# Fitting a minibinder to a peptidase C39 domain

The surface this binder covers combines strands, the ends of helices and connecting loops, with nonpolar side chains lying among acidic and basic ones. It belongs to a peptidase C39 domain-containing protein from Armatimonadota, and the sequence shown may be just one domain of that protein.

Target: MRVLQAQPSSGFCGHRALERWMEEIKSPVKTRNEALAKLASRPLVSVDALSRSLSEVGVAHRVVSPELLNSETVPAILWLDRGHFVVVLSRSARGWIVFDPDDSEHSRSWSEDRLTAERGKLAIVR

Starting binder, 65 residues: MTREEKKEIVRKAFKEVKEYYGEYDADASLETLLALAISFKPQILKDPELRKLFTEEYNRRKAAQ

The binder's first helix brings Tyr20, Tyr21 and Tyr24 to the target's Trp79, Asp81, Lys121 and Leu122. A loop passes the target's Asp48 and Arg52, helix 2 lies along its Arg62 to Ser65, and helix 3 reaches its Leu68.

Every complex here is a computed model, and every binding outcome is a prediction rather than a measurement. Each step makes one change to the working design, the best binder so far, and is judged against it.

## Helix 2 and the target's strands

Problem 1. L36Y replaces the binder's Leu36, which rests against the target's Lys121 and Leu122. Should it be considered a gain-of-binding variant?

Solution. No, it is predicted to lose a great deal of binding. No reliable bound position emerges, so the new contacts are unknown. Tyrosine's rigid ring and hydroxyl may not fit a nonpolar space that suits leucine.

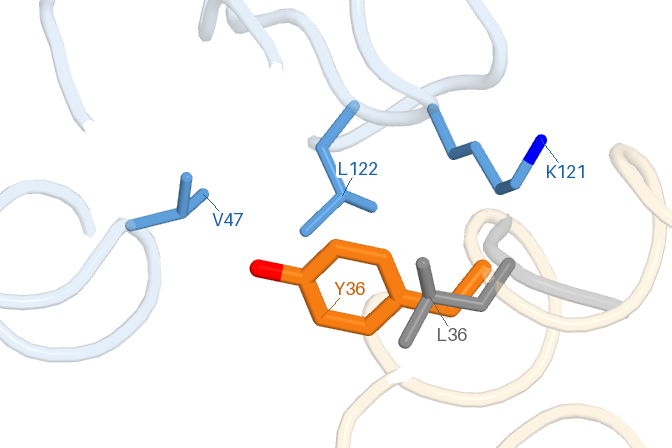
L36Y, laid onto the earlier pose near the target's Val47, Lys121 and Leu122, with the old side chain gray, the new one orange and target residues blue. These views use one predicted model apiece and draw its polar contacts as dashes; the discussion ignores those that don't recur across predictions.

Problem 2. The binder's Ser39 hydrogen-bonds to the target's Ser65 and Lys121 backbone, and also presses against Lys121. Does S39T weaken or strengthen binding?

Solution. It weakens predicted binding sharply, leaving the binder's placement uncertain. Threonine keeps the hydroxyl, but its extra methyl group may crowd the site or turn that hydroxyl away from its partners.

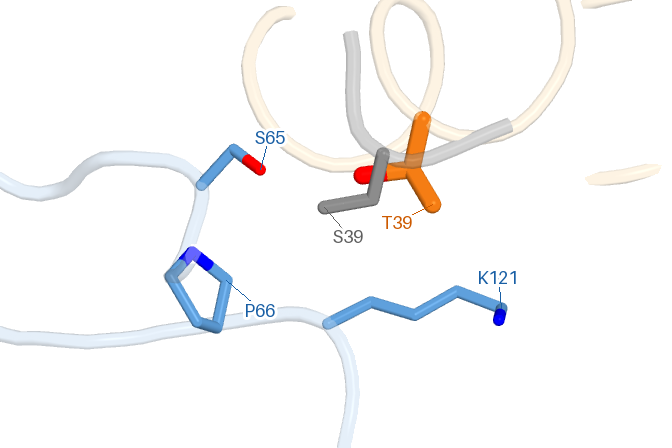
S39T with the target's Ser65, Pro66 and Lys121.

Problem 3. The binder's Glu31 lies against the target's Arg62 and Val63 and hydrogen-bonds to the Val63 backbone. Is E31L an improvement or a regression?

Solution. A large regression is predicted, with no dependable docking. Leucine's side chain cannot hydrogen-bond, and it probably complements the neighboring arginine less well than an acid does.

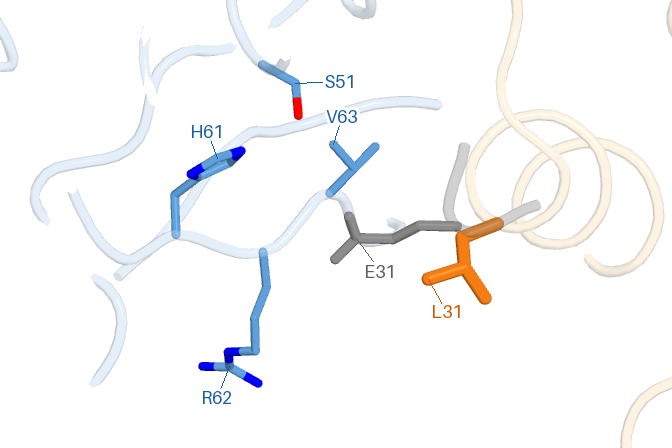
E31L with the target's Ser51, His61, Arg62 and Val63.

Problem 4. T32H changes the binder's Thr32, which hydrogen-bonds to the target's Asp48 and nestles against Asp48 and Leu122. What verdict describes the binding consequence?

Solution. Decline, predicted to be steep. The model cannot place this binder with confidence. Histidine can donate a hydrogen bond, but its ring probably needs more room than threonine's compact hydroxyl and methyl.

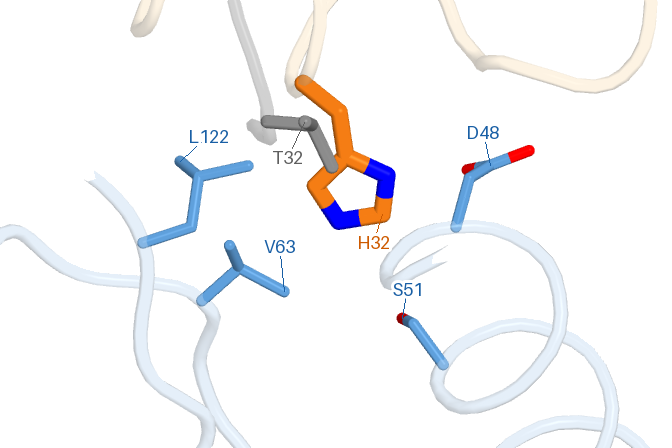
T32H with the target's Asp48, Ser51, Val63 and Leu122.

Problem 5. The binder's Ala35 sits against the target's Val63 and Val64. Does A35Q count as a gain of binding?

Solution. No, a heavy loss is predicted, and no trustworthy complex forms. Alanine lets a helix approach a strand closely, so the longer glutamine likely holds the two apart.

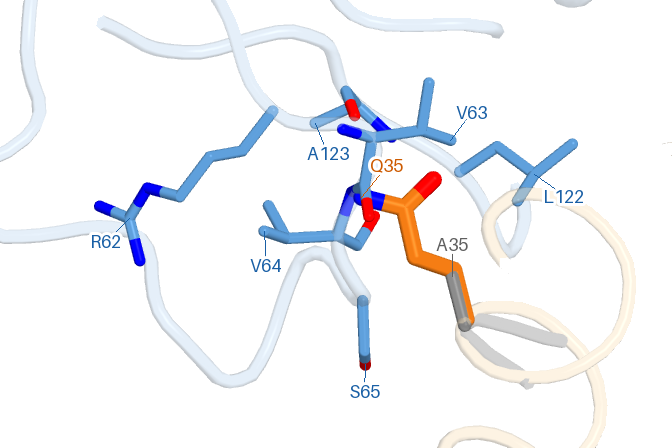
A35Q, laid onto the earlier pose beside the target's Arg62 to Ser65, Leu122 and Ala123.

## Helix 3 and the Leu122 patch

Problem 6. In helix 3, the binder's Leu45 leans on the target's Leu68. Does L45E weaken or strengthen binding?

Solution. It weakens modelled binding greatly, and the pose is unresolved. A charged carboxylate is a poor partner for leucine, and it may also disturb nonpolar packing within the binder.

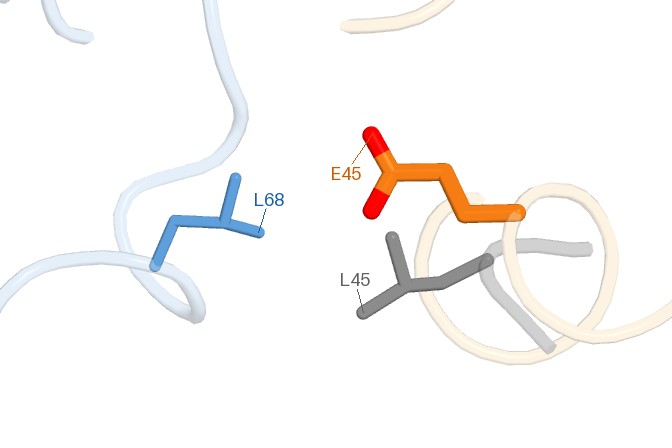
L45E, laid onto the earlier pose near the target's Leu68.

Problem 7. T32W replaces the binder's Thr32, which touches the target's Asp48 and Leu122 and hydrogen-bonds to the former. Is it an improvement or a regression?

Solution. A severe regression is predicted, without a convincing bound arrangement. Tryptophan is larger still than histidine, which supports the inference that space here is limited.

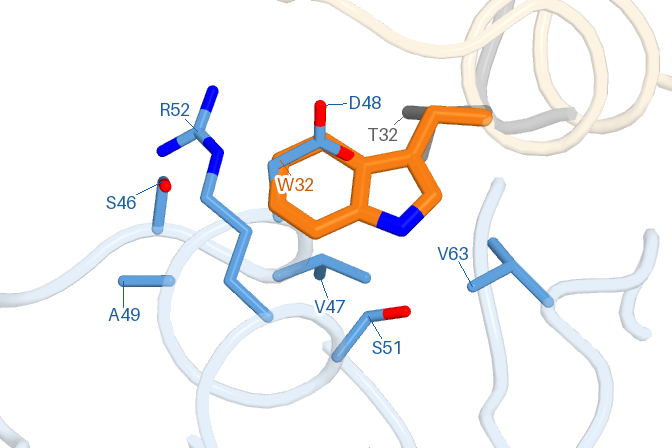
T32W, laid onto the earlier pose among the target's Ser46 to Ala49, Ser51, Arg52 and Val63.

Problem 8. L36K puts lysine where the binder's Leu36 meets the target's Lys121 and Leu122. What happens to binding?

Solution. Decline, and a large one in the prediction. The binder's position is again in doubt. Lysine gives up leucine's branched nonpolar tip and probably brings a positive charge close to Lys121.

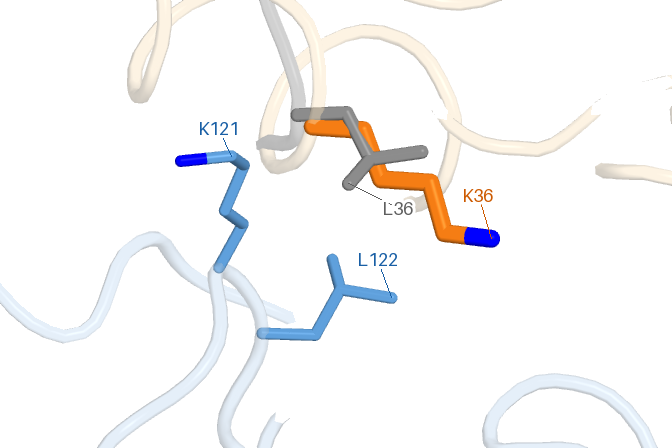
L36K, laid onto the earlier pose by the target's Lys121 and Leu122.

## The loop and the length of helix 2

Problem 9. The binder's Ala28, in the loop before helix 2, only grazes the target's Asp48. Should A28P be considered a gain-of-binding variant?

Solution. Yes, it is predicted to gain binding, and it becomes the working design. Pro28 brushes Asp48 just as lightly, so the contacts do not explain the gain. Proline restricts the backbone and may hold the loop in a shape suited to binding.

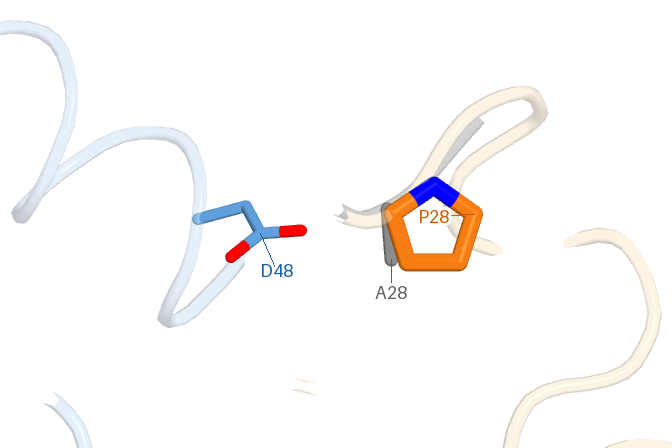
A28P with the target's Asp48.

Problem 10. A35F replaces the binder's Ala35, whose methyl meets the target's Val63 and Val64. Does it weaken or strengthen binding?

Solution. It weakens predicted binding drastically, with no credible docking. Nonpolar phenylalanine fares badly just as polar glutamine does, so size is the likely obstacle.

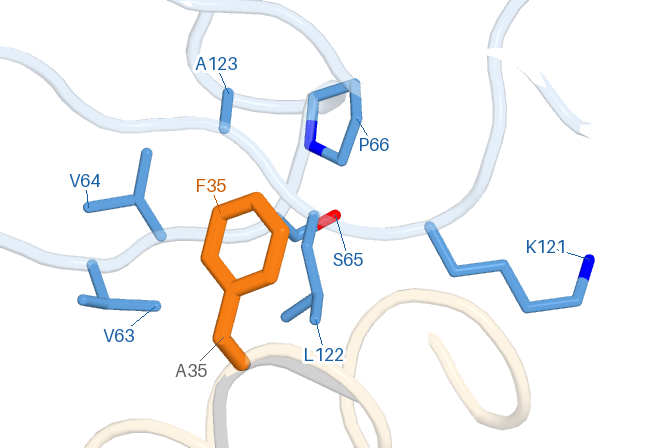
A35F, laid onto the earlier pose near the target's Val63 to Pro66 and Lys121 to Ala123.

Problem 11. The binder's Ile38 rests on the target's Ser65. Is I38Q an improvement or a regression over the working design?

Solution. A regression in predicted binding. Gln38 still touches Ser65 and adds a hydrogen bond to the target's Glu67. Elsewhere, the binder's Tyr24 gains contact with Gly83 and its Asp25 hydrogen-bonds to Ser46, but its Ser39 loses the bond to the Lys121 backbone. That loss, or the loss of isoleucine's nonpolar surface, may outweigh the additions.

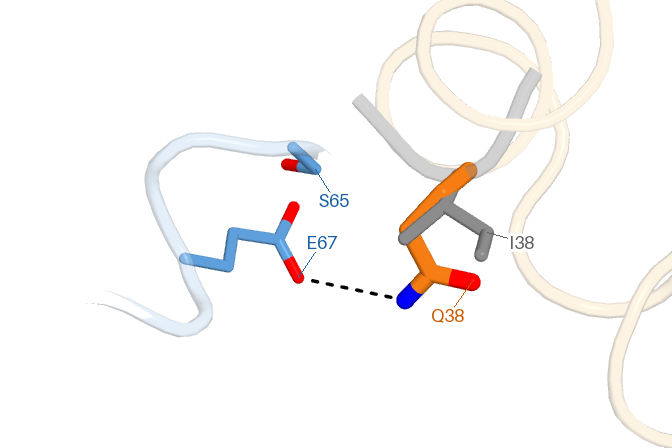
I38Q with the target's Ser65 and Glu67.

Problem 12. L36R exchanges the binder's Leu36, next to the target's Lys121 and Leu122, for arginine. Which word sums up the effect on binding?

Solution. Decline, predicted to be large, and the pose is unreliable. Tyrosine, lysine and arginine all reach farther than leucine and end in polar groups, suggesting that this site needs a medium-sized, wholly nonpolar side chain.

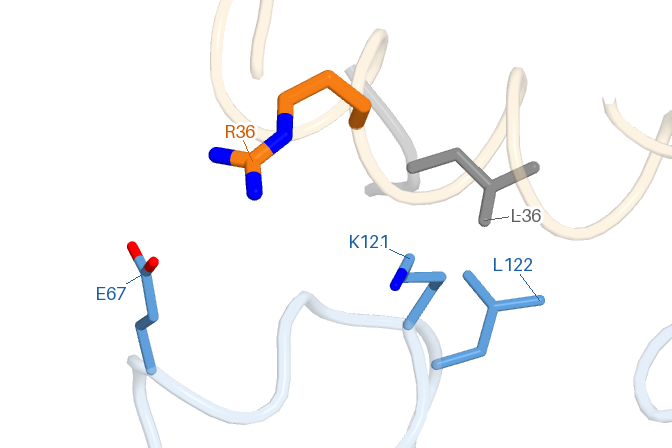
L36R with the target's Glu67, Lys121 and Leu122.

## Around Asp48

Problem 13. The binder's loop residue Asp25 lies close to the like-charged Asp48 of the target. Its salt bridge to the target's Arg52, present at the start, is absent from the working design's model. Is D25L a gain-of-binding variant?

Solution. No, it is predicted to lose much of its binding, and the binder finds no clear placement. Leucine removes the possible repulsion, but it also removes any chance of pairing with Arg52 or Ser46, which plausibly matters more.

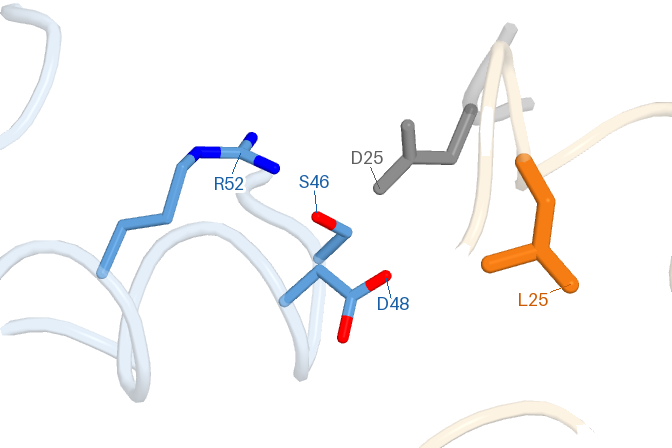
D25L, laid onto the earlier pose near the target's Ser46, Asp48 and Arg52.

Problem 14. In the working design, the binder's Thr32 hydrogen-bonds to the target's Asp48 and touches Leu122. Does T32N weaken or strengthen binding?

Solution. It weakens computed binding greatly, leaving the complex uncertain. Asparagine is only a little larger than threonine, so bulk is probably not the whole explanation here. The site seems to need threonine's exact arrangement of hydroxyl and methyl.

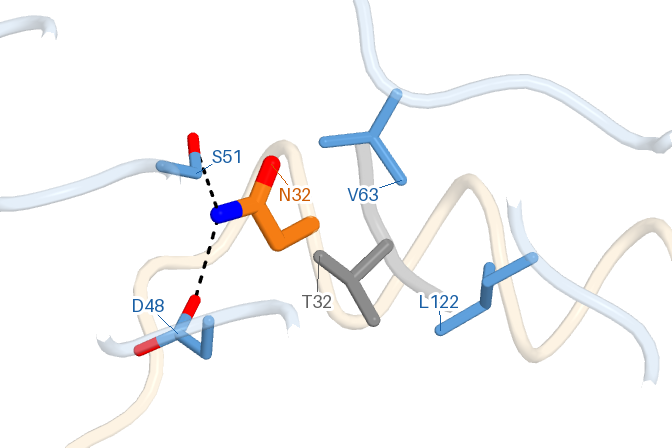
T32N with the target's Asp48, Ser51, Val63 and Leu122.

## The edges of the interface

Problem 15. I38H replaces the binder's Ile38, which contacts the target's Ser65. Is it an improvement or a regression?

Solution. A regression is predicted. His38 keeps the Ser65 contact, while the binder's Tyr21 and Asp25 gain hydrogen bonds to the target's Val47 backbone and Ser46, respectively. These contacts do not account for the drop, though this result and the glutamine one together suggest a preference for a nonpolar residue.

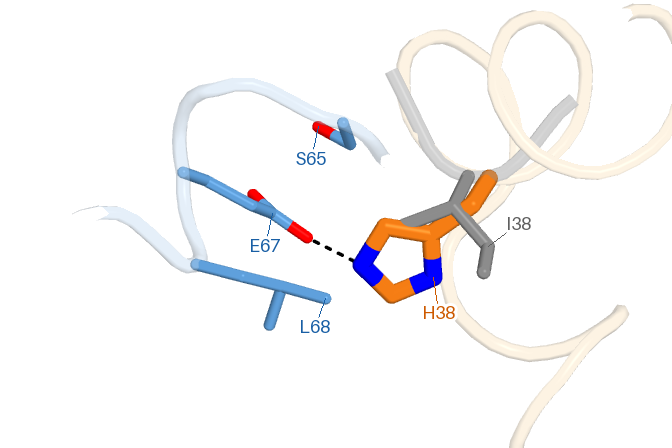
I38H with the target's Ser65, Glu67 and Leu68.

Problem 16. The binder's Leu45 now makes only glancing contact with the target's Leu68. What is the binding consequence of L45F?

Solution. Improvement, as predicted, so L45F joins A28P in the working design. Phe45 makes no consistent contact with the target. The binder's Tyr21 and Asp25 gain hydrogen bonds to the Val47 backbone and Ser46, but I38H gains the same bonds and does worse. The ring may instead improve packing within the binder, which would also fit glutamate's poor showing here.

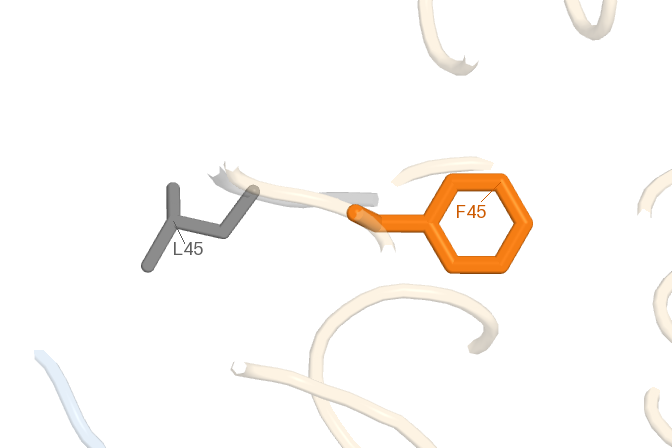
L45F, with the old binder laid onto the new pose and no target residue near enough to draw.

Problem 17. The binder's Asp25 now touches and hydrogen-bonds to the target's Ser46, forms a salt bridge with Arg52, and remains near Asp48. Should D25E be considered a gain-of-binding variant?

Solution. Yes, it gains predicted binding and is carried forward. Glu25 keeps the hydrogen bond and salt bridge, and lies against Asp48 rather than Ser46, despite the like charge. Its extra methylene may let the carboxylate reach its partners with less strain.

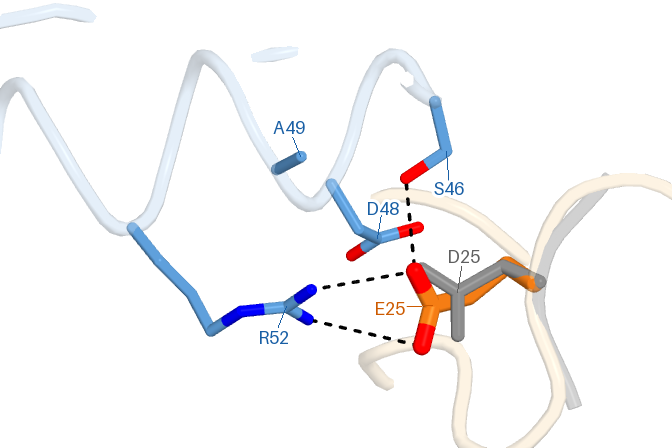
D25E with the target's Ser46, Asp48, Ala49 and Arg52.

Problem 18. E31F replaces the binder's Glu31, which contacts the target's Arg62 and Val63 and hydrogen-bonds to the Val63 backbone. Does it weaken or strengthen binding?

Solution. It weakens predicted binding substantially. Phe31 has no lasting contact with the target. The binder's Tyr20 gains a hydrogen bond to the Lys121 backbone, but Tyr20 and Tyr21 stop packing on Trp79, and Ile38 leaves Ser65. Together with E31L, this suggests that glutamate's polar contact helps position the whole binder.

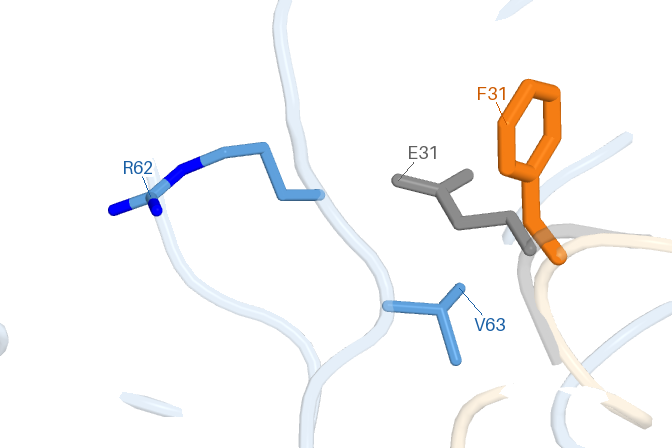
E31F with the target's Arg62 and Val63.

## What the target wants

The best design is A28P/D25E/L45F. Its predicted binding is far better than that of the start, and its interface is modelled with confidence.

Final binder: MTREEKKEIVRKAFKEVKEYYGEYEADPSLETLLALAISFKPQIFKDPELRKLFTEEYNRRKAAQ

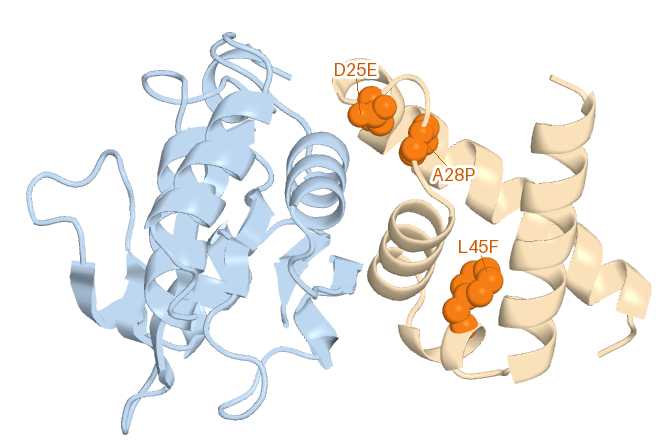
The final complex, with the target pale blue, the binder pale orange and the side chains changed by A28P/D25E/L45F as orange spheres.

The predictions favor keeping the binder's helix 2 closely matched to the target. Thr32 supplies a hydroxyl for Asp48 and nonpolar contact for Leu122, Ala35 is small enough to lie against Val63 and Val64, and Leu36 covers Lys121 and Leu122. Ser39 links Ser65 to the Lys121 backbone, Glu31 bonds to the Val63 backbone, and nonpolar Ile38 rests on Ser65. The binder's Tyr20, Tyr21 and Tyr24 all meet Trp79 and its Phe40 meets Lys121, though these positions remain untested, as does Ser29 with its bonds to Asp48.

The predicted gains lie outside that helix: an acid with glutamate's reach at binder position 25 for Ser46 and Arg52, proline at 28, and phenylalanine at 45, the latter two probably acting through the binder's own shape. The models argue against added bulk at 32, 35 and 39, long polar-tipped side chains at 36, polar replacements at 38, an acid at 45, and nonpolar replacements for the acids at 25 and 31.